# Shaping a helical minibinder against sigma-70

The starting design is a 65-residue minibinder with two helices joined by a loop, and it has no reliably predicted position on its target. That target is RNA polymerase subunit sigma-70 from Pedobacter miscanthi, possibly just one domain of it.

Target sequence: MILTELMKDEELVARLKAGDHKAFGTIYNRYKGPLFRHALRMLRNEEEAEDILHELFAALWTKANQYDSSVPLASFLYRALRNRIYNHMAYSKVRARYVESLQNHIQSGKNITDEQLRERELSELIEREVASLPPQMRRIFELSRKANLSHREIAELMNLADNTVKKQISLAIGVLRKKLQYIILFFSVL

Starting binder: MRRRSRRRADNDDAFRFFLRRLLRSIAAFGVLKRRFPNNPEEIEEYFAESFDELLAELEAFLAAQ

The two are predicted to dock like this:
Amino acid sequence: MILTELMKDEELVARLKAGDHKAFGTIYNRYKGPLFRHALRMLRNEEEAEDILHELFAALWTKANQYDSSVPLASFLYRALRNRIYNHMAYSKVRARYVESLQNHIQSGKNITDEQLRERELSELIEREVASLPPQMRRIFELSRKANLSHREIAELMNLADNTVKKQISLAIGVLRKKLQYIILFFSVL
Amino acid sequence: MRRRSRRRADNDDAFRFFLRRLLRSIAAFGVLKRRFPNNPEEIEEYFAESFDELLAELEAFLAAQ
Repeated sequence: MILTELMKDEELVARLKAGDHKAFGTIYNRYKGPLFRHALRMLRNEEEAEDILHELFAALWTKANQYDSSVPLASFLYRALRNRIYNHMAYSKVRARYVESLQNHIQSGKNITDEQLRERELSELIEREVASLPPQMRRIFELSRKANLSHREIAELMNLADNTVKKQISLAIGVLRKKLQYIILFFSVL
Repeated sequence: MRRRSRRRADNDDAFRFFLRRLLRSIAAFGVLKRRFPNNPEEIEEYFAESFDELLAELEAFLAAQ
């Protein structure tokens, strides 16, 4: 029998703050079952409950010195578990709602005319940024997109190596990424 | 000439598809910001990841041509 199994929670916490792996293991074994059952009841998903439980105990181990010993350990663990579950559920609902909202937006058709108008506006803004690219990069990107030429065809036309054309297209996308961040801010305020 | 015309349409179609997906992501980002005003950094990170994915898909498509 491990000596720490007989200890009260207060002593286990004191040893945990001192870095005692056996005290941590005893706390884990004492509370893992009840905490898992609580998480499973709230989440109704075994994999999620296990993940949250492991996150909770990892945080306990790494942040033990921040634990306020005036709060009983059980009370602290159940509160920390509930907070992690609520944050997980809120985060999951945000992502699920985003995907569903996008799918519903596509299917409803109510905003099709607005989307076509805003698509033209966004395209015009992007074309202005393309026009400001370095001349060779701009030419290569435009031949790929608008003339639908292969990398080899562009390379022959411009007397460049195939790999140079591939690199210029990749660099053009990288430059546009930075510029598109500002365009996105513009459209997100509207 | 027929081969070039078919590839030209595919790349321009891919770019327009990218634009529509980007606009939908921007609209969703605005909705999420209004609905979850207390989590702006989380929502911005999620959108930044979605934007990076859209750009990577466009780049990969153009690179395959």

All structures and effects here come from prediction rather than measurement, and real binding may differ. Mutations are always in the binder, and each variant is made from and compared with the template, the best design so far.

## The two helices

What does D12->E/F51->Q do, when neither original residue has a dependable contact? The ranking is essentially unchanged, and the starting design remains the template. With one mutation in each helix, the binder still finds no settled position.

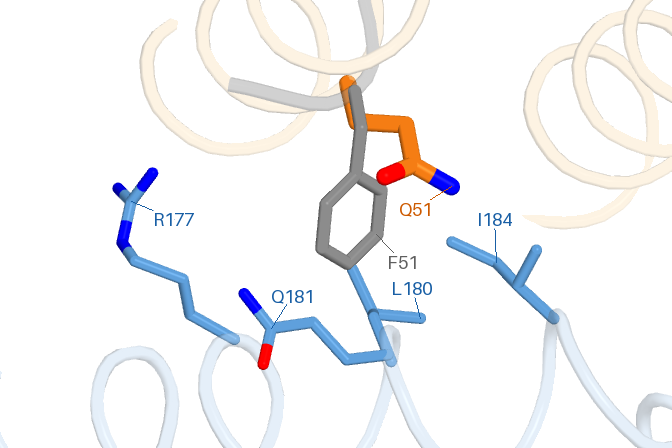
F51->Q near target R177, L180, Q181 and I184, with the old side chain gray, the new one orange and target residues blue. Only one of the repeated predictions is pictured each time, with dashes for its possible hydrogen bonds; the text counts only contacts that most of the models share.

What about A63->Q, at a residue near the end of helix 2 with no established partner? This variant ranks better and becomes the template. Q63 hydrogen-bonds to the target's H151, S170 and K166 backbone, and rests against H151, K166 and I169. Its long, polar side chain probably supplies an anchor that alanine cannot.

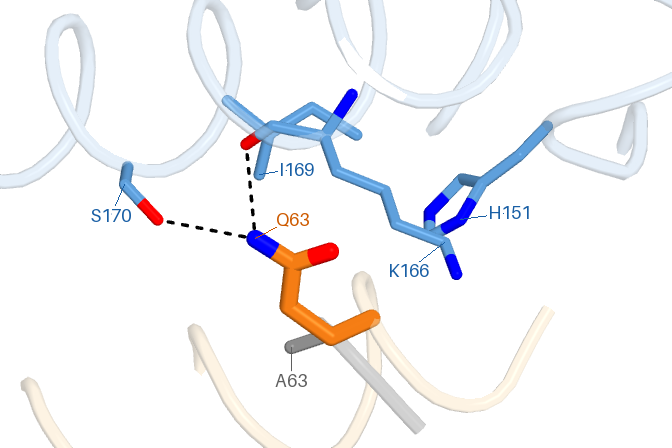
A63->Q with target H151, K166, I169 and S170.

Binder L19 lies against target L122, S123 and I126, and binder L55 against I173 and R177. How does L19->Y/L55->Y fare? The predicted effect is negative, and the binder loses its defined placement. Tyrosine may be too bulky or polar for these largely hydrophobic patches, though either mutation could be responsible.

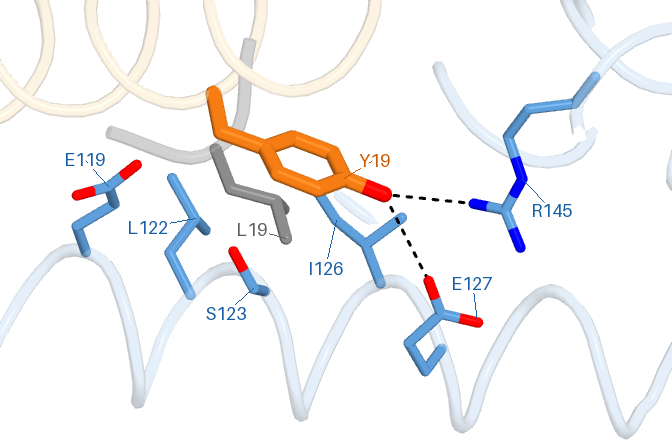
L19->Y with target E119, L122, S123, I126, E127 and R145.

In helix 1, F15 touches target I126 and R145, while L23 touches E115, R118 and E119. What follows from F15->W/L23->F? The variant ranks far better, and both mutations enter the template. W15 extends the packing to target V130 and F141 and hydrogen-bonds to E127, while F23 and binder I26 both reach L122.

The larger rings plausibly fill the surface more completely, though their shares cannot be separated. The gain comes despite losing binder R24's salt bridge to target E115 and Q63's hydrogen bond to H151.

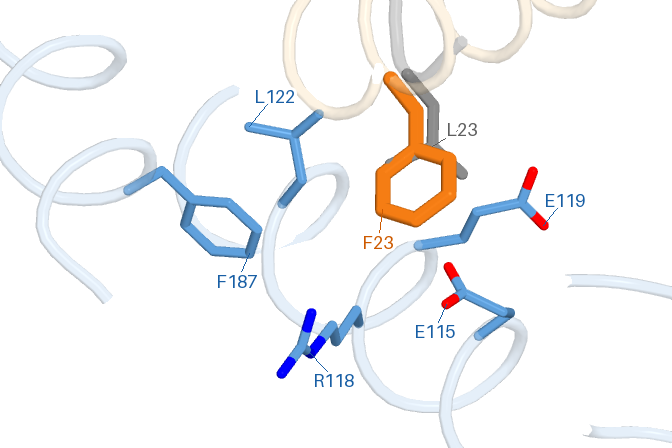
L23->F with target E115, R118, E119, L122 and F187, the old binder overlaid on the new pose.

Binder A28 contacts target Y91, and binder F51 sits against R177, L180, Q181 and I184. What happens with A28->F/F51->D? It ranks far worse, and no reliable arrangement remains. A ring at 28 may crowd the interface, or a charge at 51 may be costly beside hydrophobic residues.

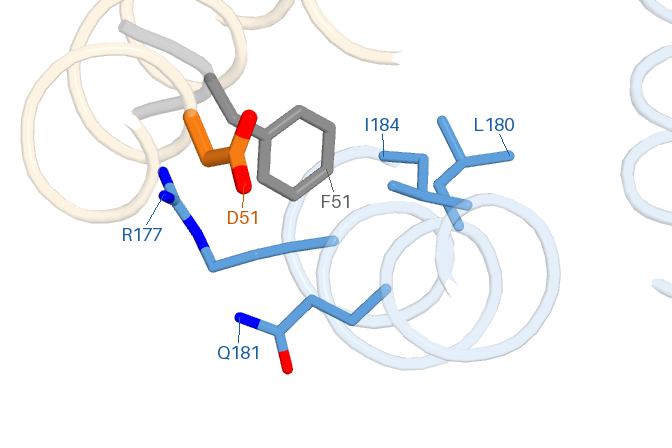
F51->D with target R177, L180, Q181 and I184, the variant overlaid on the template's pose.

## Around the connecting loop

How does the design respond to F29->W/E42->M, given that F29 touches target S188 and E42 forms a salt bridge with target R82? The predicted effect is negative. The binder shifts, with W29 against I184 and S188 and M42 lacking a stable partner. Losing the charge pair is a plausible cost, but the larger ring may contribute.

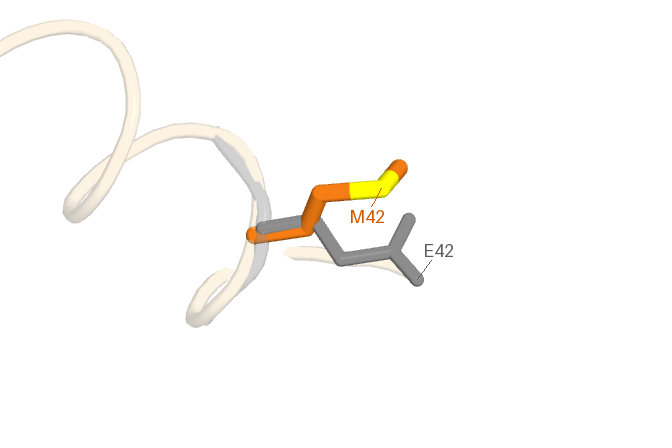
E42->M, the old binder overlaid on the new pose, with no target residue close enough to draw.

Binder L32 rests on target Y86 and A90, whereas N39 in the loop has no regular partner. Where does L32->I/N39->L lead? To a far worse ranking. Neither new residue holds a contact, and the binder moves. Its L22 gains target L180, but R20 loses a salt bridge to E119, F47 leaves I184 and F51 leaves R177. Isoleucine's branching near the backbone may fit poorly, or the loop may need asparagine to turn.

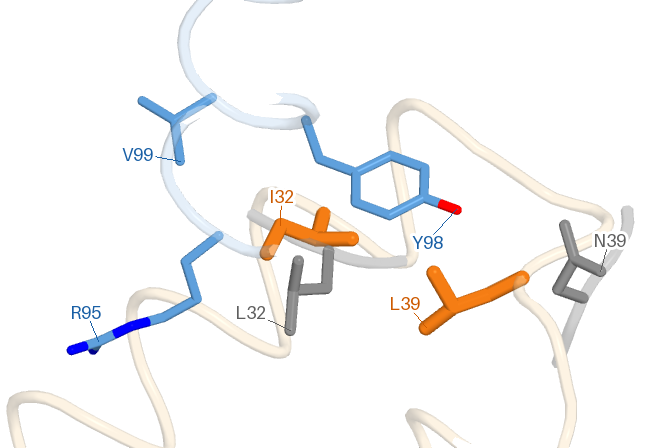
L32->I/N39->L with target R95, Y98 and V99, the old binder overlaid on the new pose.

## The helix ends and the central face

The binder's last residue only grazes target S150 and H151, so what does Q65->R change? The ranking hardly moves, and the template keeps glutamine. R65 hydrogen-bonds to target N148 and makes a backbone-to-backbone bond with H151. Such bonds may be worth little at a flexible chain end.

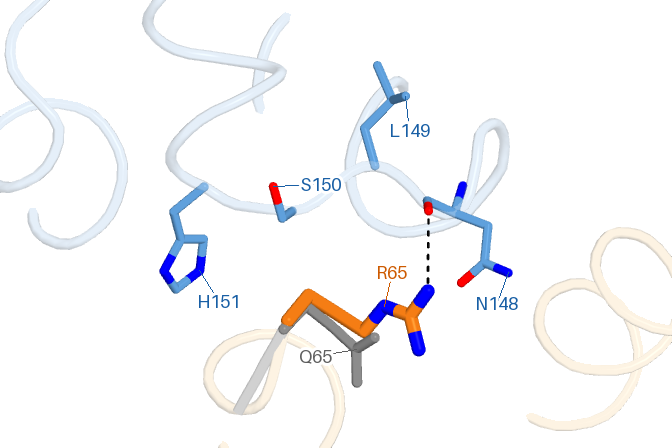
Q65->R with target N148, L149, S150 and H151.

Binder R35 just brushes target M89, and binder L58 contacts I173. What comes of R35->N/L58->F? This variant ranks worse. N35 hydrogen-bonds to target S101 and F58 adds F141, but the binder sits differently. These added contacts do not explain the decline.

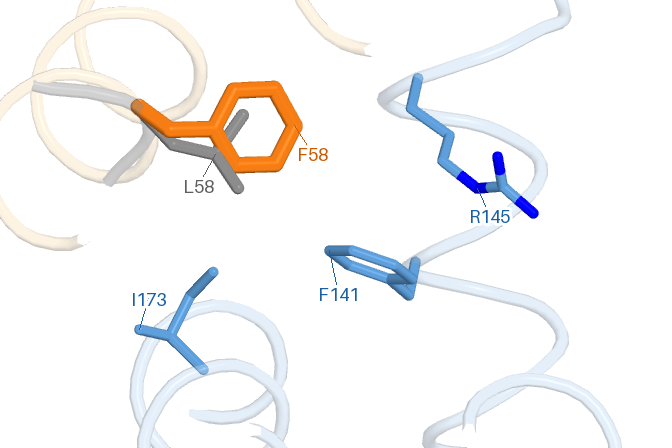
L58->F with target F141, R145 and I173, the old binder overlaid on the new pose.

Early in helix 1, N11 touches target N148 and hydrogen-bonds to the S144 backbone, while binder F51 still meets R177, L180, Q181 and I184. What is the effect of N11->P/F51->L? The prediction is positive, making this the new template. P11 lies against target R145 and N148, and L51 keeps L180 and Q181. Binder I26 gains I183, and F29 trades S188 for I184.

Proline may steady the start of the helix, and the smaller leucine may let its neighbours settle. Neither mutation is tested alone.

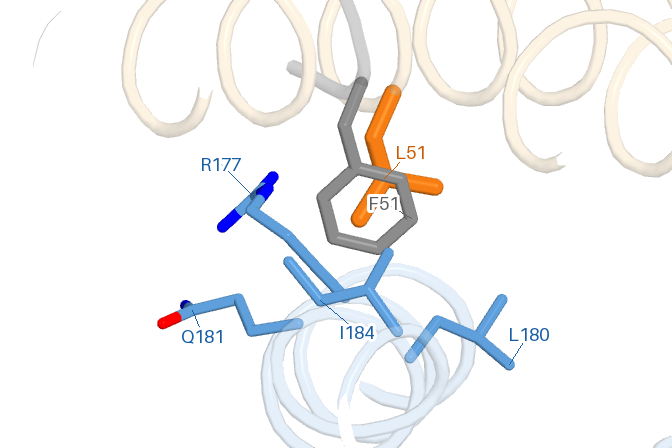
F51->L with target R177, L180, Q181 and I184.

Binder D12 now shares a backbone hydrogen bond with target R145. How does D12->E perform by itself? It ranks about level, so aspartate stays. The bond persists, as one expects when the side chain is not involved. Binder R34 also gains a hydrogen bond to the target's L190 backbone, without evident benefit.

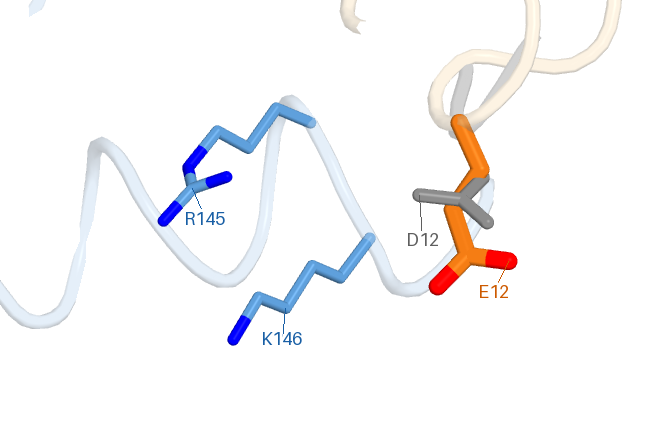
D12->E with target R145 and K146.

## Along helix 1

What should we expect from A27->V/F29->M, where A27 meets target V94 and F29 meets I184? The variant ranks worse. The binder shifts, leaving V27 only skimming target E115, while M29 touches I184 and S188. Binder F18 gains L180, and L22 and L51 gain I184, but L19 loses S123, I26 loses I183 and V31 loses K93. The rearranged packing seems a poor exchange.

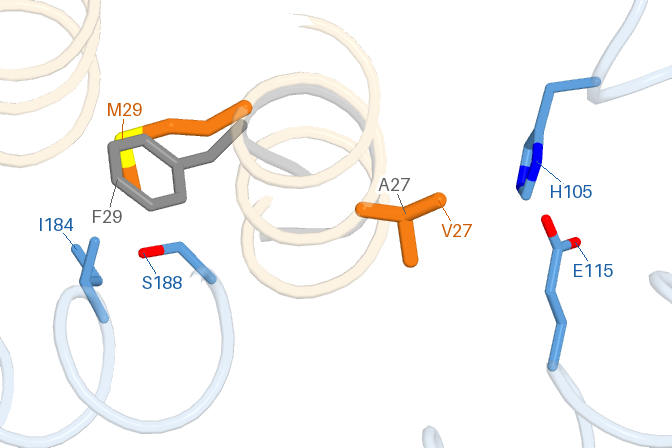
A27->V/F29->M with target H105, E115, I184 and S188, the old binder overlaid on the new pose.

Binder F23 covers target E115, R118, E119 and L122, with F29 still on I184. What does F23->H/F29->M bring? The predicted effect is negative. H23 no longer reaches E115, and M29 spans I184 and S188. The binder again moves, gaining some contacts but parting from target I183, K93 and Y86. The shared methionine could account for much of this.

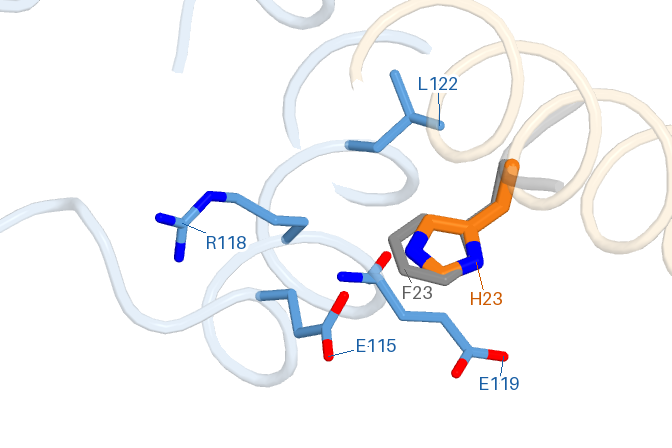
F23->H with target E115, R118, E119 and L122, the old binder overlaid on the new pose.

And F29->M alone, replacing the ring that rests on target I184? It too ranks worse. M29 touches I184 and S188 and binder K33 hydrogen-bonds to S188, but the shifted binder loses its L19, I26 and V31 contacts with S123, I183 and K93.

Methionine is therefore enough to cause a decline, so the previous two variants say little about valine at 27 or histidine at 23. Phenylalanine's particular size and shape may hold the helix in place, which would also fit the shift in the tryptophan variant.

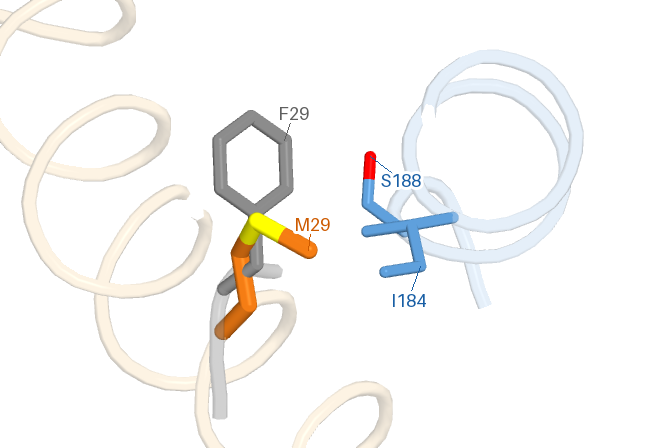
F29->M with target I184 and S188.

Binder V31 leans on target K93. What happens with V31->R? The ranking is worse. R31 keeps that contact, and binder A28 and L32 gain target A90 and M89. However, binder L22 leaves L122, and E42 and Y46 lose hydrogen bonds to Y86 and N87. Another positive charge near target K93 and R97 probably unsettles the region.

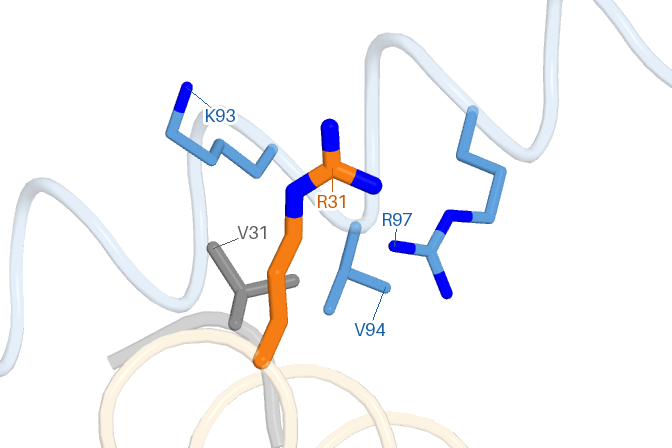
V31->R with target K93, V94 and R97.

Binder W15 lies against target I126, V130, F141 and R145 and bonds to E127, while binder L22 touches L122 and L180. How does W15->K/L22->M turn out? The predicted effect is strongly negative, with no dependable placement left. Trading a broad ring for a charged chain in a hydrophobic patch is the likelier cause, although methionine's part is unknown.

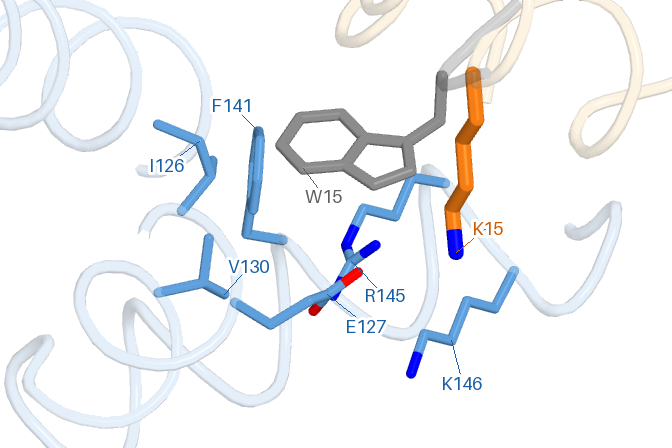
W15->K with target I126, E127, V130, F141, R145 and K146, the variant overlaid on the template's pose.

## What this target favors

The best design carries N11->P/F15->W/L23->F/F51->L/A63->Q. It ranks far better than the start and has a confidently predicted interface.

Final binder: MRRRSRRRADPDDAWRFFLRRLFRSIAAFGVLKRRFPNNPEEIEEYFAESLDELLAELEAFLQAQ

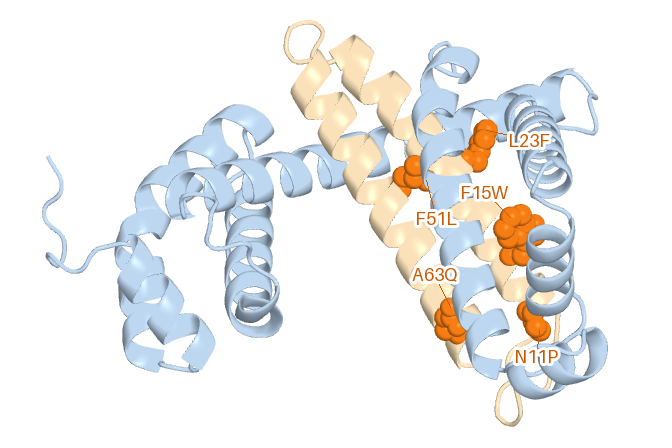
The final complex, with the target pale blue, the binder pale orange and side chains that differ from the start as orange spheres.

The predictions favor a long hydrophobic face. On helix 1, binder W15 covers the target's I126, V130 and F141 patch, F23 reaches L122, and F29 rests on I184. Aliphatic residues at binder positions 19, 22, 26 and 32 fill in around these rings. On helix 2, F47 and leucines at 51, 55, 58 and 62 continue the packing.

Polar contacts complete the modelled interface. Binder Q63 hydrogen-bonds to target S170 and the K166 backbone, and Y46 to N87. Acidic E42, E49 and D52 pair with target R82, R79 and R177, respectively. Positions 12 and 65 tolerate the swaps tried.

The predictions most clearly disfavor methionine at binder position 29 and arginine at 31. Paired mutations also suggest avoiding charges at 15 and 51, tyrosines at 19 and 55, and loss of the acid at 42. Added contacts alone are a poor guide, since several variants gain them while shifting the binder and ranking worse.